A minibinder for a strand and helix surface of a synthase

A site that combines a strand with a helix poses two chemical problems at once: a binder must line up backbone hydrogen bonds while fitting its side chains to a mixture of aromatic and charged groups. The target here, 2-succinyl-6-hydroxy-2,4-cyclohexadiene-1-carboxylate synthase, presents such a site to an 82-residue minibinder. All structures and binding effects below are computed, and only experiment could confirm them.

Target sequence: MEAVYEPGPDAPGTGPVLVIAHGFTGDVDRPHVRRVAAGLGRHGAVVTFSFRGHGRSGGRSTVGDKEVLDLAAAVEWARGFGHDRVATVGFSMGGSVVLRHAALYPGTVDAVAAVSAPARWYYRGTAPMRRLHWLVTRPTGRLVGRYGLRTRIHHRDWDPVPLSPVEAVPRIAPAPLLIVHGDRDGYFPLDHPRMLAEASGGHAELWLEPGMGHAEHAADDALVDRIGDWAARRSG

Starting binder: MSKEDAEFSVTLKDFPKKMPGRYRFTIDLPDDKSPELFTKLKKYKNAHINEDKKGKPWLQVTDKDGKVHVFSKGFSYEKLPN

Structure prediction before any mutation:
Amino acid sequence: MEAVYEPGPDAPGTGPVLVIAHGFTGDVDRPHVRRVAAGLGRHGAVVTFSFRGHGRSGGRSTVGDKEVLDLAAAVEWARGFGHDRVATVGFSMGGSVVLRHAALYPGTVDAVAAVSAPARWYYRGTAPMRRLHWLVTRPTGRLVGRYGLRTRIHHRDWDPVPLSPVEAVPRIAPAPLLIVHGDRDGYFPLDHPRMLAEASGGHAELWLEPGMGHAEHAADDALVDRIGDWAARRSG
Amino acid sequence: MSKEDAEFSVTLKDFPKKMPGRYRFTIDLPDDKSPELFTKLKKYKNAHINEDKKGKPWLQVTDKDGKVHVFSKGFSYEKLPN
């Protein structure tokens, strides 16, 4: 597993730490991941890491299932630097992972932000999601993932099917929860963030961003700054 | 690697104070079992980042029961440019 630690504006090893969970085919070195990390770094220390099957990390991606364990490890690593307040910020697949992690490991994080996250598994209602389904489920798709996208993908279906994002959300309270989504998201239409917000029973804060597309690529500097400010304030 | 005592040692908690800047950490964990190991690390009191006199690093973790775990193969850290 690889991770990058970046000190924040506070005294070394103090203040909040923001743990960033990248989207599918991401890694710590992707330009948009680095840009998001830099923007969040104005609000606290930052830990970025590459999920299994991504970047310099070992193993194979399970597309949001076992990735919760990678995030759990990154959270403990971040706390090891002396930080007593941890916020997670996840994008796309990483958004589903931060929601599931907070539900499965209650009390281990102090705030959660999910950006461009799906509400439910097996969503194939858009062309990009049908392409992603092909990439994950077909041998030829997994070869394209490995050599074209530098992502190693596990070859077996989920068994059992993991806790879904919409099932996870009711378990996150009292930890503060932010759901961020663009109305031009070509992967997940607005019913996804609305389902997540509804499942929270009024606990989640919902940001529907006009003109925003999907994930790290679409989160502009102003939005990243707003997310970082929220995460730093609400974690402690 | 086991030939030398640490020439340099810092706890993970002290690392930000003693090691200013941005750092990449890499640990070579068993395939498909990496997260299980890190789940167990949350039970550990402390972690030390050590180097021998040649600058070769290893991670040492003492768990809550006083058992020492050493991660030398595939462990590295490097300062990133700013």

In the starting design, binder Tyr23, Phe25 and Ile27 pair through their backbones with target Tyr5, Ala3 and Met1. Binder Leu12 and Phe25 also rest against Trp77 and Phe81 of the target helix. Each step makes swaps in the current lead, the best binder so far.

The first step is Lys13Leu + Gly21Ala + Leu59Val. Lys13 shares a backbone hydrogen bond with target Gly80, Gly21 grazes target Tyr5 and Pro7, and Leu59 meets target Trp77. Predicted binding is far worse than the current lead's, with no reliable bound arrangement. Alanine may crowd the loop, or valine may fall short of the tryptophan.

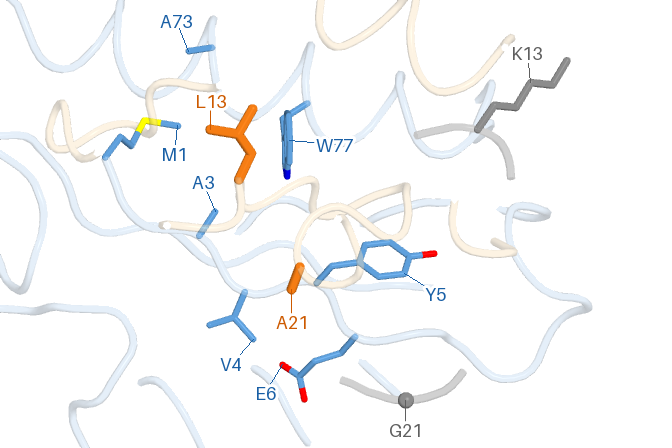
Lys13Leu and Gly21Ala on the lead's pose near target Tyr5 and Trp77, with old side chains gray, new ones orange and target residues blue. Each close-up shows one of several predicted models, with close polar atoms joined by dashes; some don't hold up in repeat predictions, and the text doesn't count them.

In Tyr23Phe + Ile27Leu + Pro57Tyr, the first two positions pair with target Tyr5 and Met1, while Pro57 has no steady contact. The result is a modelled loss for binding. Both backbone bonds survive, Phe23 adds packing against target Tyr5 and Phe81, and Leu27 reaches target Trp77, so the contacts do not explain the decline.

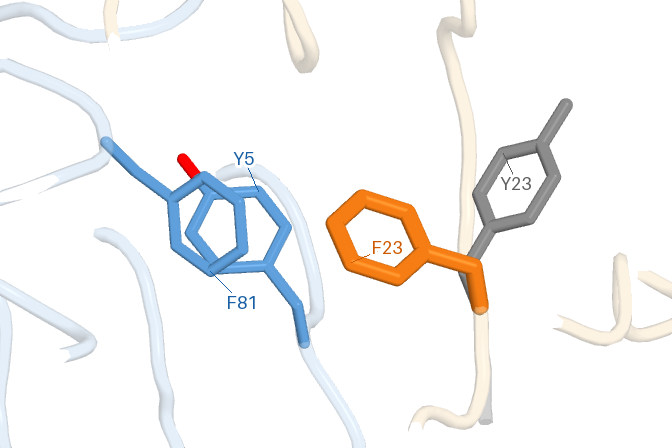
Tyr23Phe beside target Tyr5 and Phe81.

Tyr23Ala + Asp31Asn changes the backbone partner of target Tyr5 and a loop residue with no lasting contact. The variant is predicted to bind much less strongly than the current lead and cannot be placed confidently. Alanine can make the same backbone bond, so the ring may help support the binder's strand.

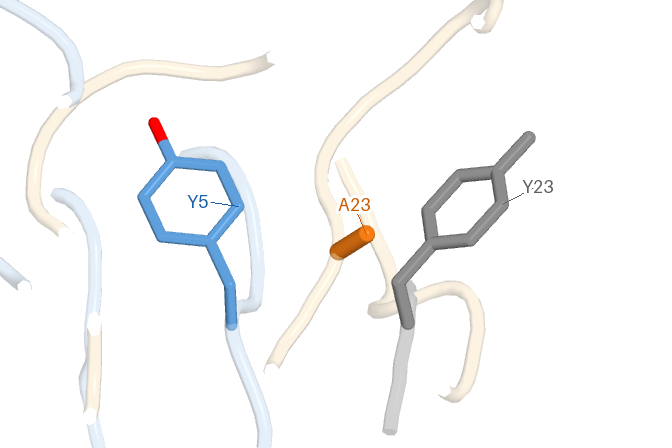
Tyr23Ala on the lead's pose, with target Tyr5.

Next comes Lys13Glu + Pro16Ile + Phe25Leu. Lys13 bonds to target Gly80, Pro16 nestles among target Tyr5, Pro12, Gly13 and Phe81, and Phe25 bridges the target's strand and helix. Modelled in complex, this is a much weaker binder. The pose shifts: Leu25 pairs with target Tyr5 instead of Ala3 and leaves Trp77, while binder Phe15 loses target Phe81. The Phe25 ring may help set the strand register, though this step does not isolate it.

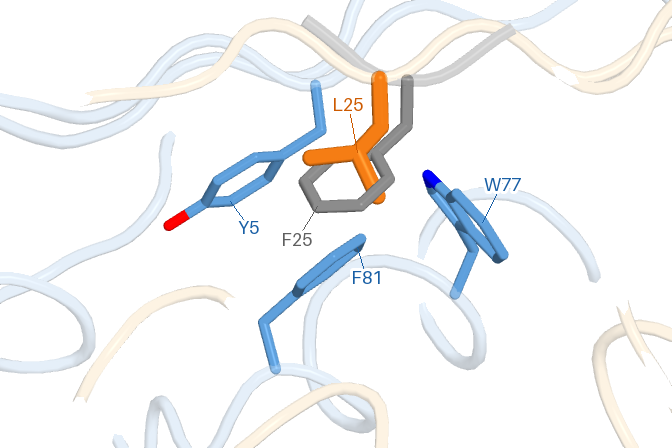
Phe25Leu with target Tyr5, Trp77 and Phe81, the old binder laid onto the new pose.

Lys17Ile + Phe25Tyr + Asp32Ser alters a lysine touching target Pro12, the ring against target Trp77 and Phe81, and an aspartate without a steady partner. Per the model, affinity probably falls sharply, and no dependable pose emerges. One possible cause is the cost of burying a hydroxyl among nonpolar rings.

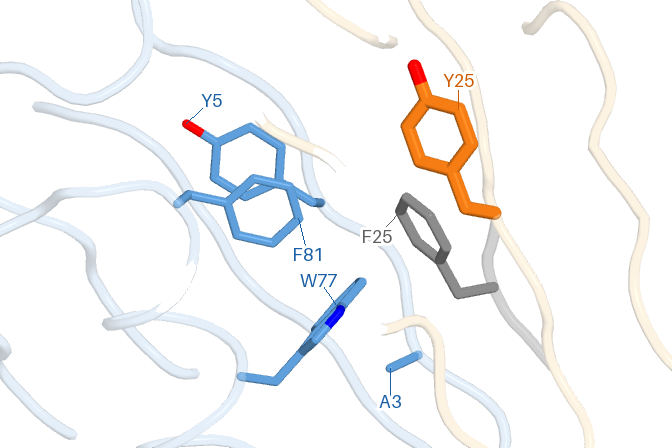
Phe25Tyr among target Ala3, Tyr5, Trp77 and Phe81.

In Leu12Ile + Arg24Leu, the original leucine covers target Trp77, Gly80 and Phe81, and the arginine forms salt bridges with target Glu2 and Asp29. If tested, the variant is expected to finish far behind the current lead. Its placement is uncertain. Lost charge pairing could contribute, as could isoleucine's branching close to the helix backbone.

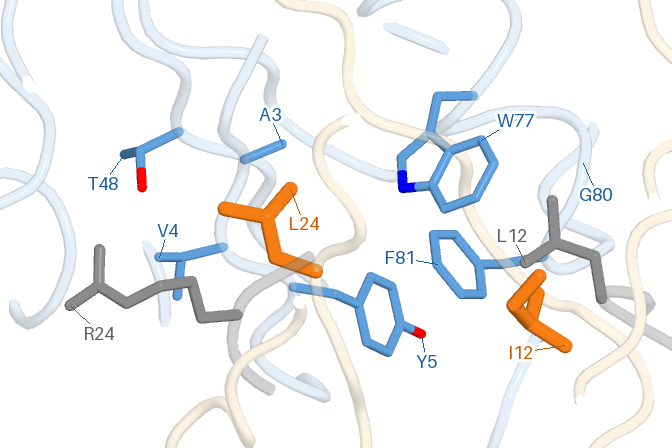
Leu12Ile and Arg24Leu on the lead's pose, with target Val4, Trp77 and Phe81.

Phe15Ile + Phe38Tyr changes rings that touch target Phe81 and Ala73, respectively. The computed interface is far poorer than the current lead's, with no trustworthy pose. Both contacts are nonpolar, so either removing a ring or adding a hydroxyl might spoil the fit.

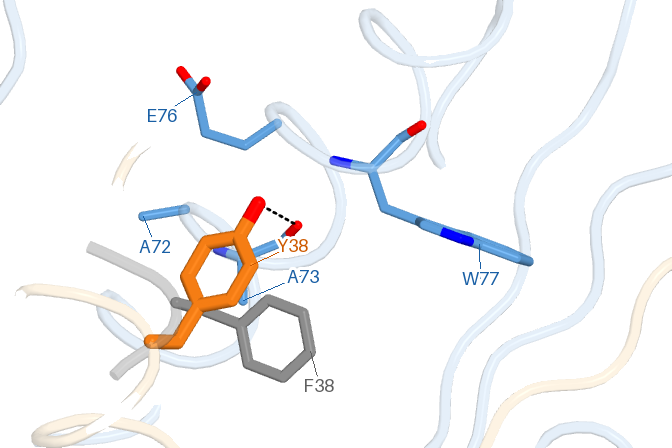
Phe38Tyr near target Ala72, Ala73, Glu76 and Trp77.

With Lys17Met + Gly21Val, the old lysine lies against target Pro12 and the glycine brushes target Tyr5 and Pro7. The pair amounts to a large predicted loss, and the complex is poorly defined. Both variants that replace Gly21 fare badly, hinting that the loop needs glycine's small size or flexibility, although each includes other swaps.

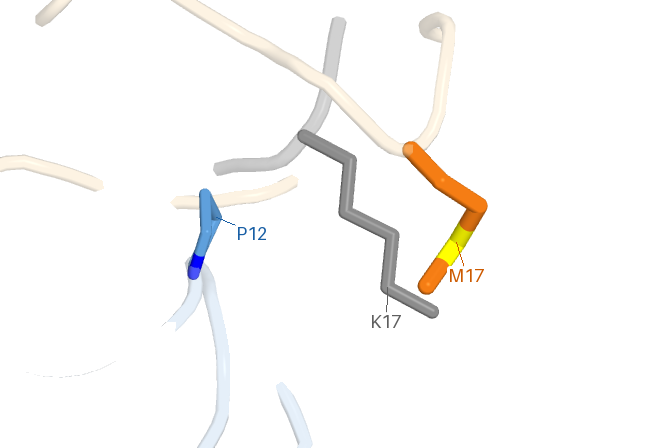
Lys17Met on the lead's pose, beside target Pro12.

Arg24Asp + Pro35Ile replaces the partner of target Glu2 and Asp29 and a proline resting on target Leu69. Binding is computed to be far weaker than the current lead's, without a settled pose. An aspartate facing two target carboxylates would plausibly turn attraction into repulsion.

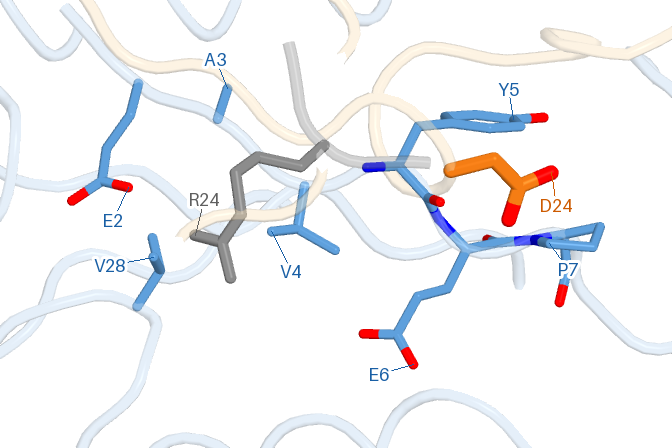
Arg24Asp on the lead's pose, near target Glu2, Val4 and Glu6.

Lys13Thr + Asp31Asn + Leu59Phe revisits the backbone partner of target Gly80, the unengaged loop aspartate and the leucine on target Trp77. The modelled variant appears a much weaker binder and has no convincing placement. Threonine may strain the helix, or phenylalanine may overfill the space beside the tryptophan.

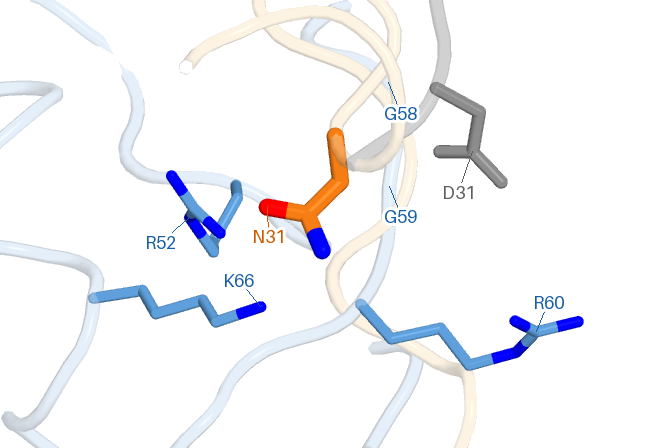
Asp31Asn on the lead's pose, with target Arg52, Arg60 and Lys66.

In Asp31Phe + Pro35Thr + Leu80Val, Asp31 has no steady contact, Pro35 touches target Leu69 and Leu80 touches target Val4. Predicted affinity is about unchanged, and the lead stays. Phe31 leans on target Arg52, Thr35 keeps the proline's contact, and Val80 only skims its partner, so small gains and losses may cancel.

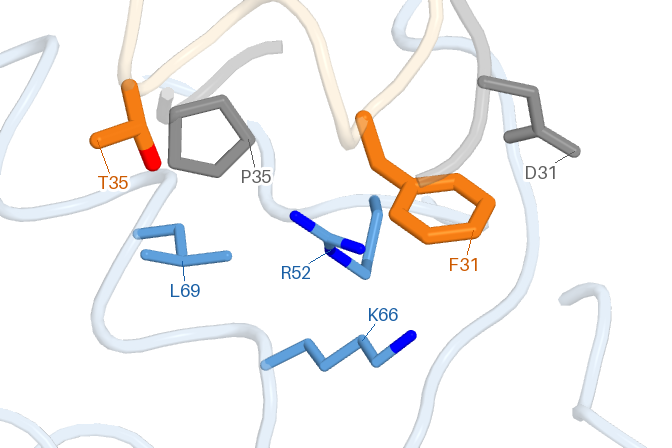
Asp31Phe and Pro35Thr with target Arg52, Lys66 and Leu69, the old binder laid onto the new pose.

Tyr23Ser + Arg24Asp + Pro35Trp changes the strand residues engaging target Tyr5, Glu2 and Asp29, plus the proline on target Leu69. This variant is expected to trail the current lead badly, and its pose is unresolved. Ring loss and charge reversal on the strand are likely causes, consistent with earlier steps.

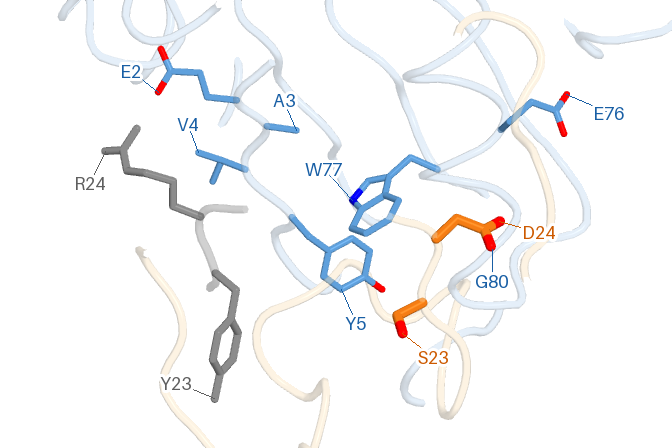
Tyr23Ser and Arg24Asp on the lead's pose, with target Glu2, Val4 and Tyr5.

Pro16Val + Pro35Trp replaces one proline among target Tyr5, Pro12, Gly13 and Phe81 and another on target Leu69. Predicted binding is better, and the variant becomes the current lead. Val16 keeps the proline's partners except target Gly13. Trp35 reaches target Met1, Arg52 and Asp70, and binder Asp32 gains a salt bridge to target Arg52. The broad indole probably helps by covering surface that proline cannot reach.

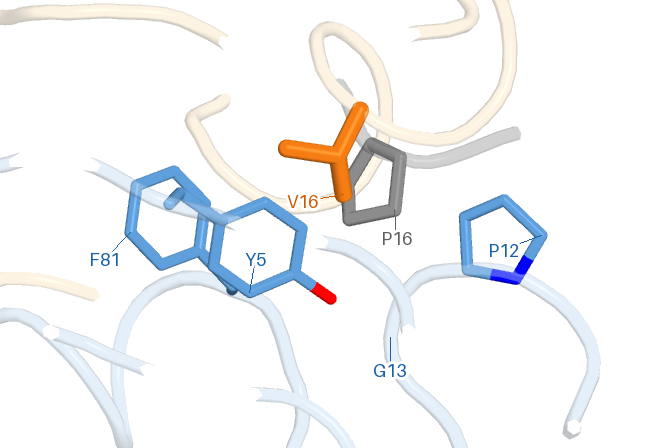
Pro16Val among target Tyr5, Pro12, Gly13 and Phe81.

On that lead comes Thr11Pro + Val16Pro + Lys42Leu. Thr11 has no steady contact, Val16 touches target Tyr5, Pro12 and Phe81, and Lys42 just reaches target Glu76. This is a large computed gain, and the variant takes over as the current lead, retaining Trp35. Leu42 lies against target Glu76 and Trp77, the restored Pro16 regains target Gly13, and binder Phe15 returns to target Phe81. Leucine plausibly extends the nonpolar cover over the tryptophan, but the credit cannot be divided; even Pro11, without a steady contact, might stiffen the binder.

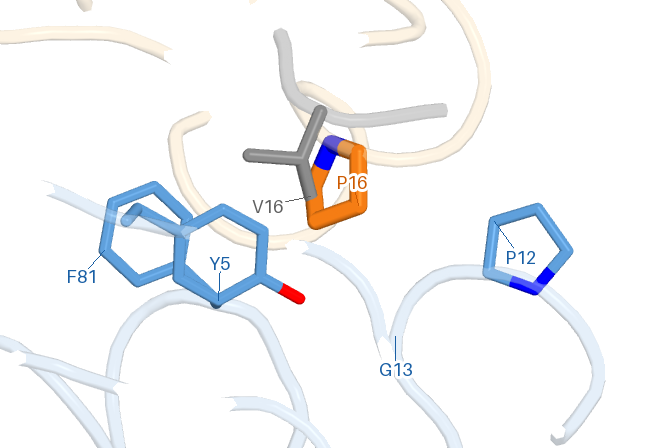
Val16Pro among target Tyr5, Pro12, Gly13 and Phe81.

Pro16Trp + Thr26Met changes that restored proline and a threonine touching target Glu2. The variant is predicted to bind about as strongly as the current lead and is not kept. Trp16 meets target Tyr5, Ala11 and Pro12 but gives up Gly13 and Phe81, while Met26 adds target Arg56. The extra bulk seems to trade one contact for another.

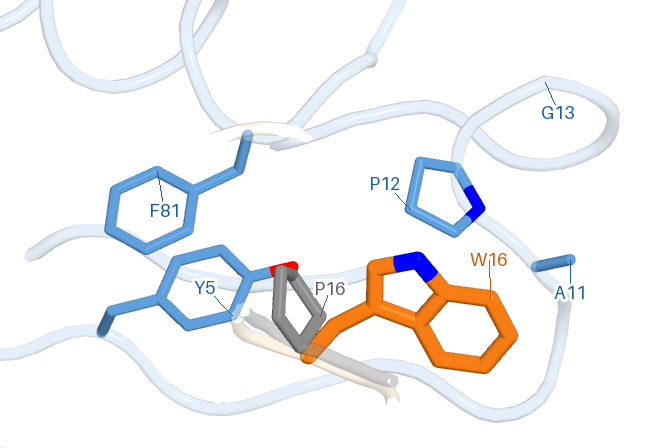
Pro16Trp with target Tyr5, Ala11, Pro12, Gly13 and Phe81.

In Arg24Tyr + Lys43His, the arginine bridges to target Glu2 and Asp29 but also sits near target Arg56, and the lysine touches target Glu76. Modelled in complex, the variant seems no different as a binder, so the lead stands. Tyr24 hydrogen-bonds to target Glu2, and His43 to target Glu76. These bonds, with relief from the neighbouring positive charge, may offset the lost salt bridges.

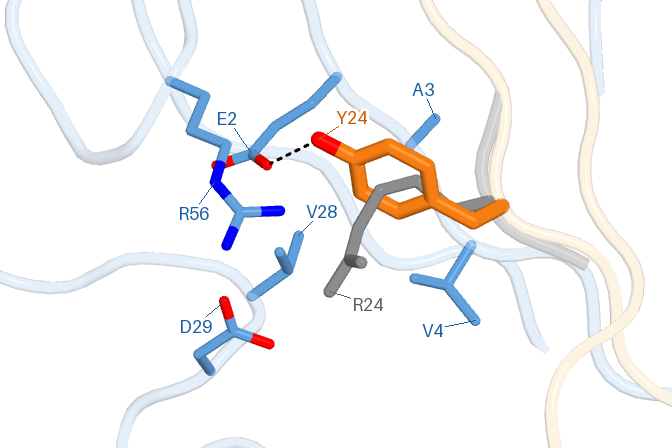
Arg24Tyr near target Glu2, Asp29 and Arg56.

The best design overall differs from the start by Thr11Pro + Pro35Trp + Lys42Leu. It is predicted to bind far better, through a confidently modelled interface.

Final binder: MSKEDAEFSVPLKDFPKKMPGRYRFTIDLPDDKSWELFTKLLKYKNAHINEDKKGKPWLQVTDKDGKVHVFSKGFSYEKLPN

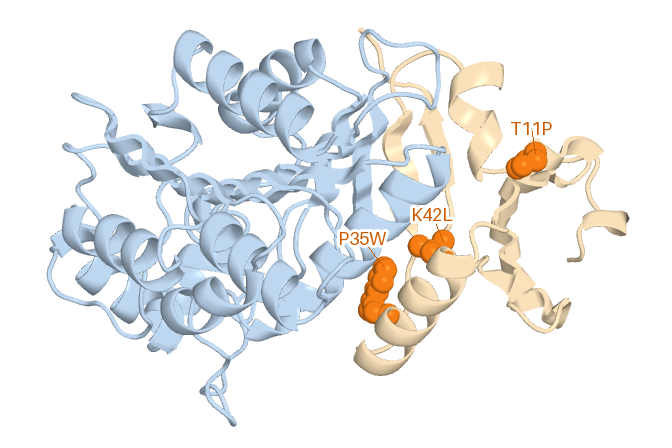
The final complex, with the target pale blue, the binder pale orange and the side chains that differ from the start as orange spheres.

The predictions favor a binder that pairs positions 23, 25 and 27 with the target strand and surrounds target Trp77 and Phe81 with nonpolar side chains: binder Leu12, Phe15, Pro16, Phe25, Phe38 and Leu59. They also favor extending this surface with tryptophan at 35 and leucine at 42, although neither is tested alone. Binder position 16 accepts several nonpolar shapes, while position 24 appears to need a hydrogen-bond donor for target Glu2, whether arginine or tyrosine. Around the rim, binder Arg22, Asp32 and Glu78 complement target Glu6, Arg52 and Arg56.

With the caution that every step combines swaps, the predictions argue against a small residue at binder position 23, aspartate or leucine at 24, hydroxyls on the rings at 25 and 38, and replacing Gly21 or resizing Leu59.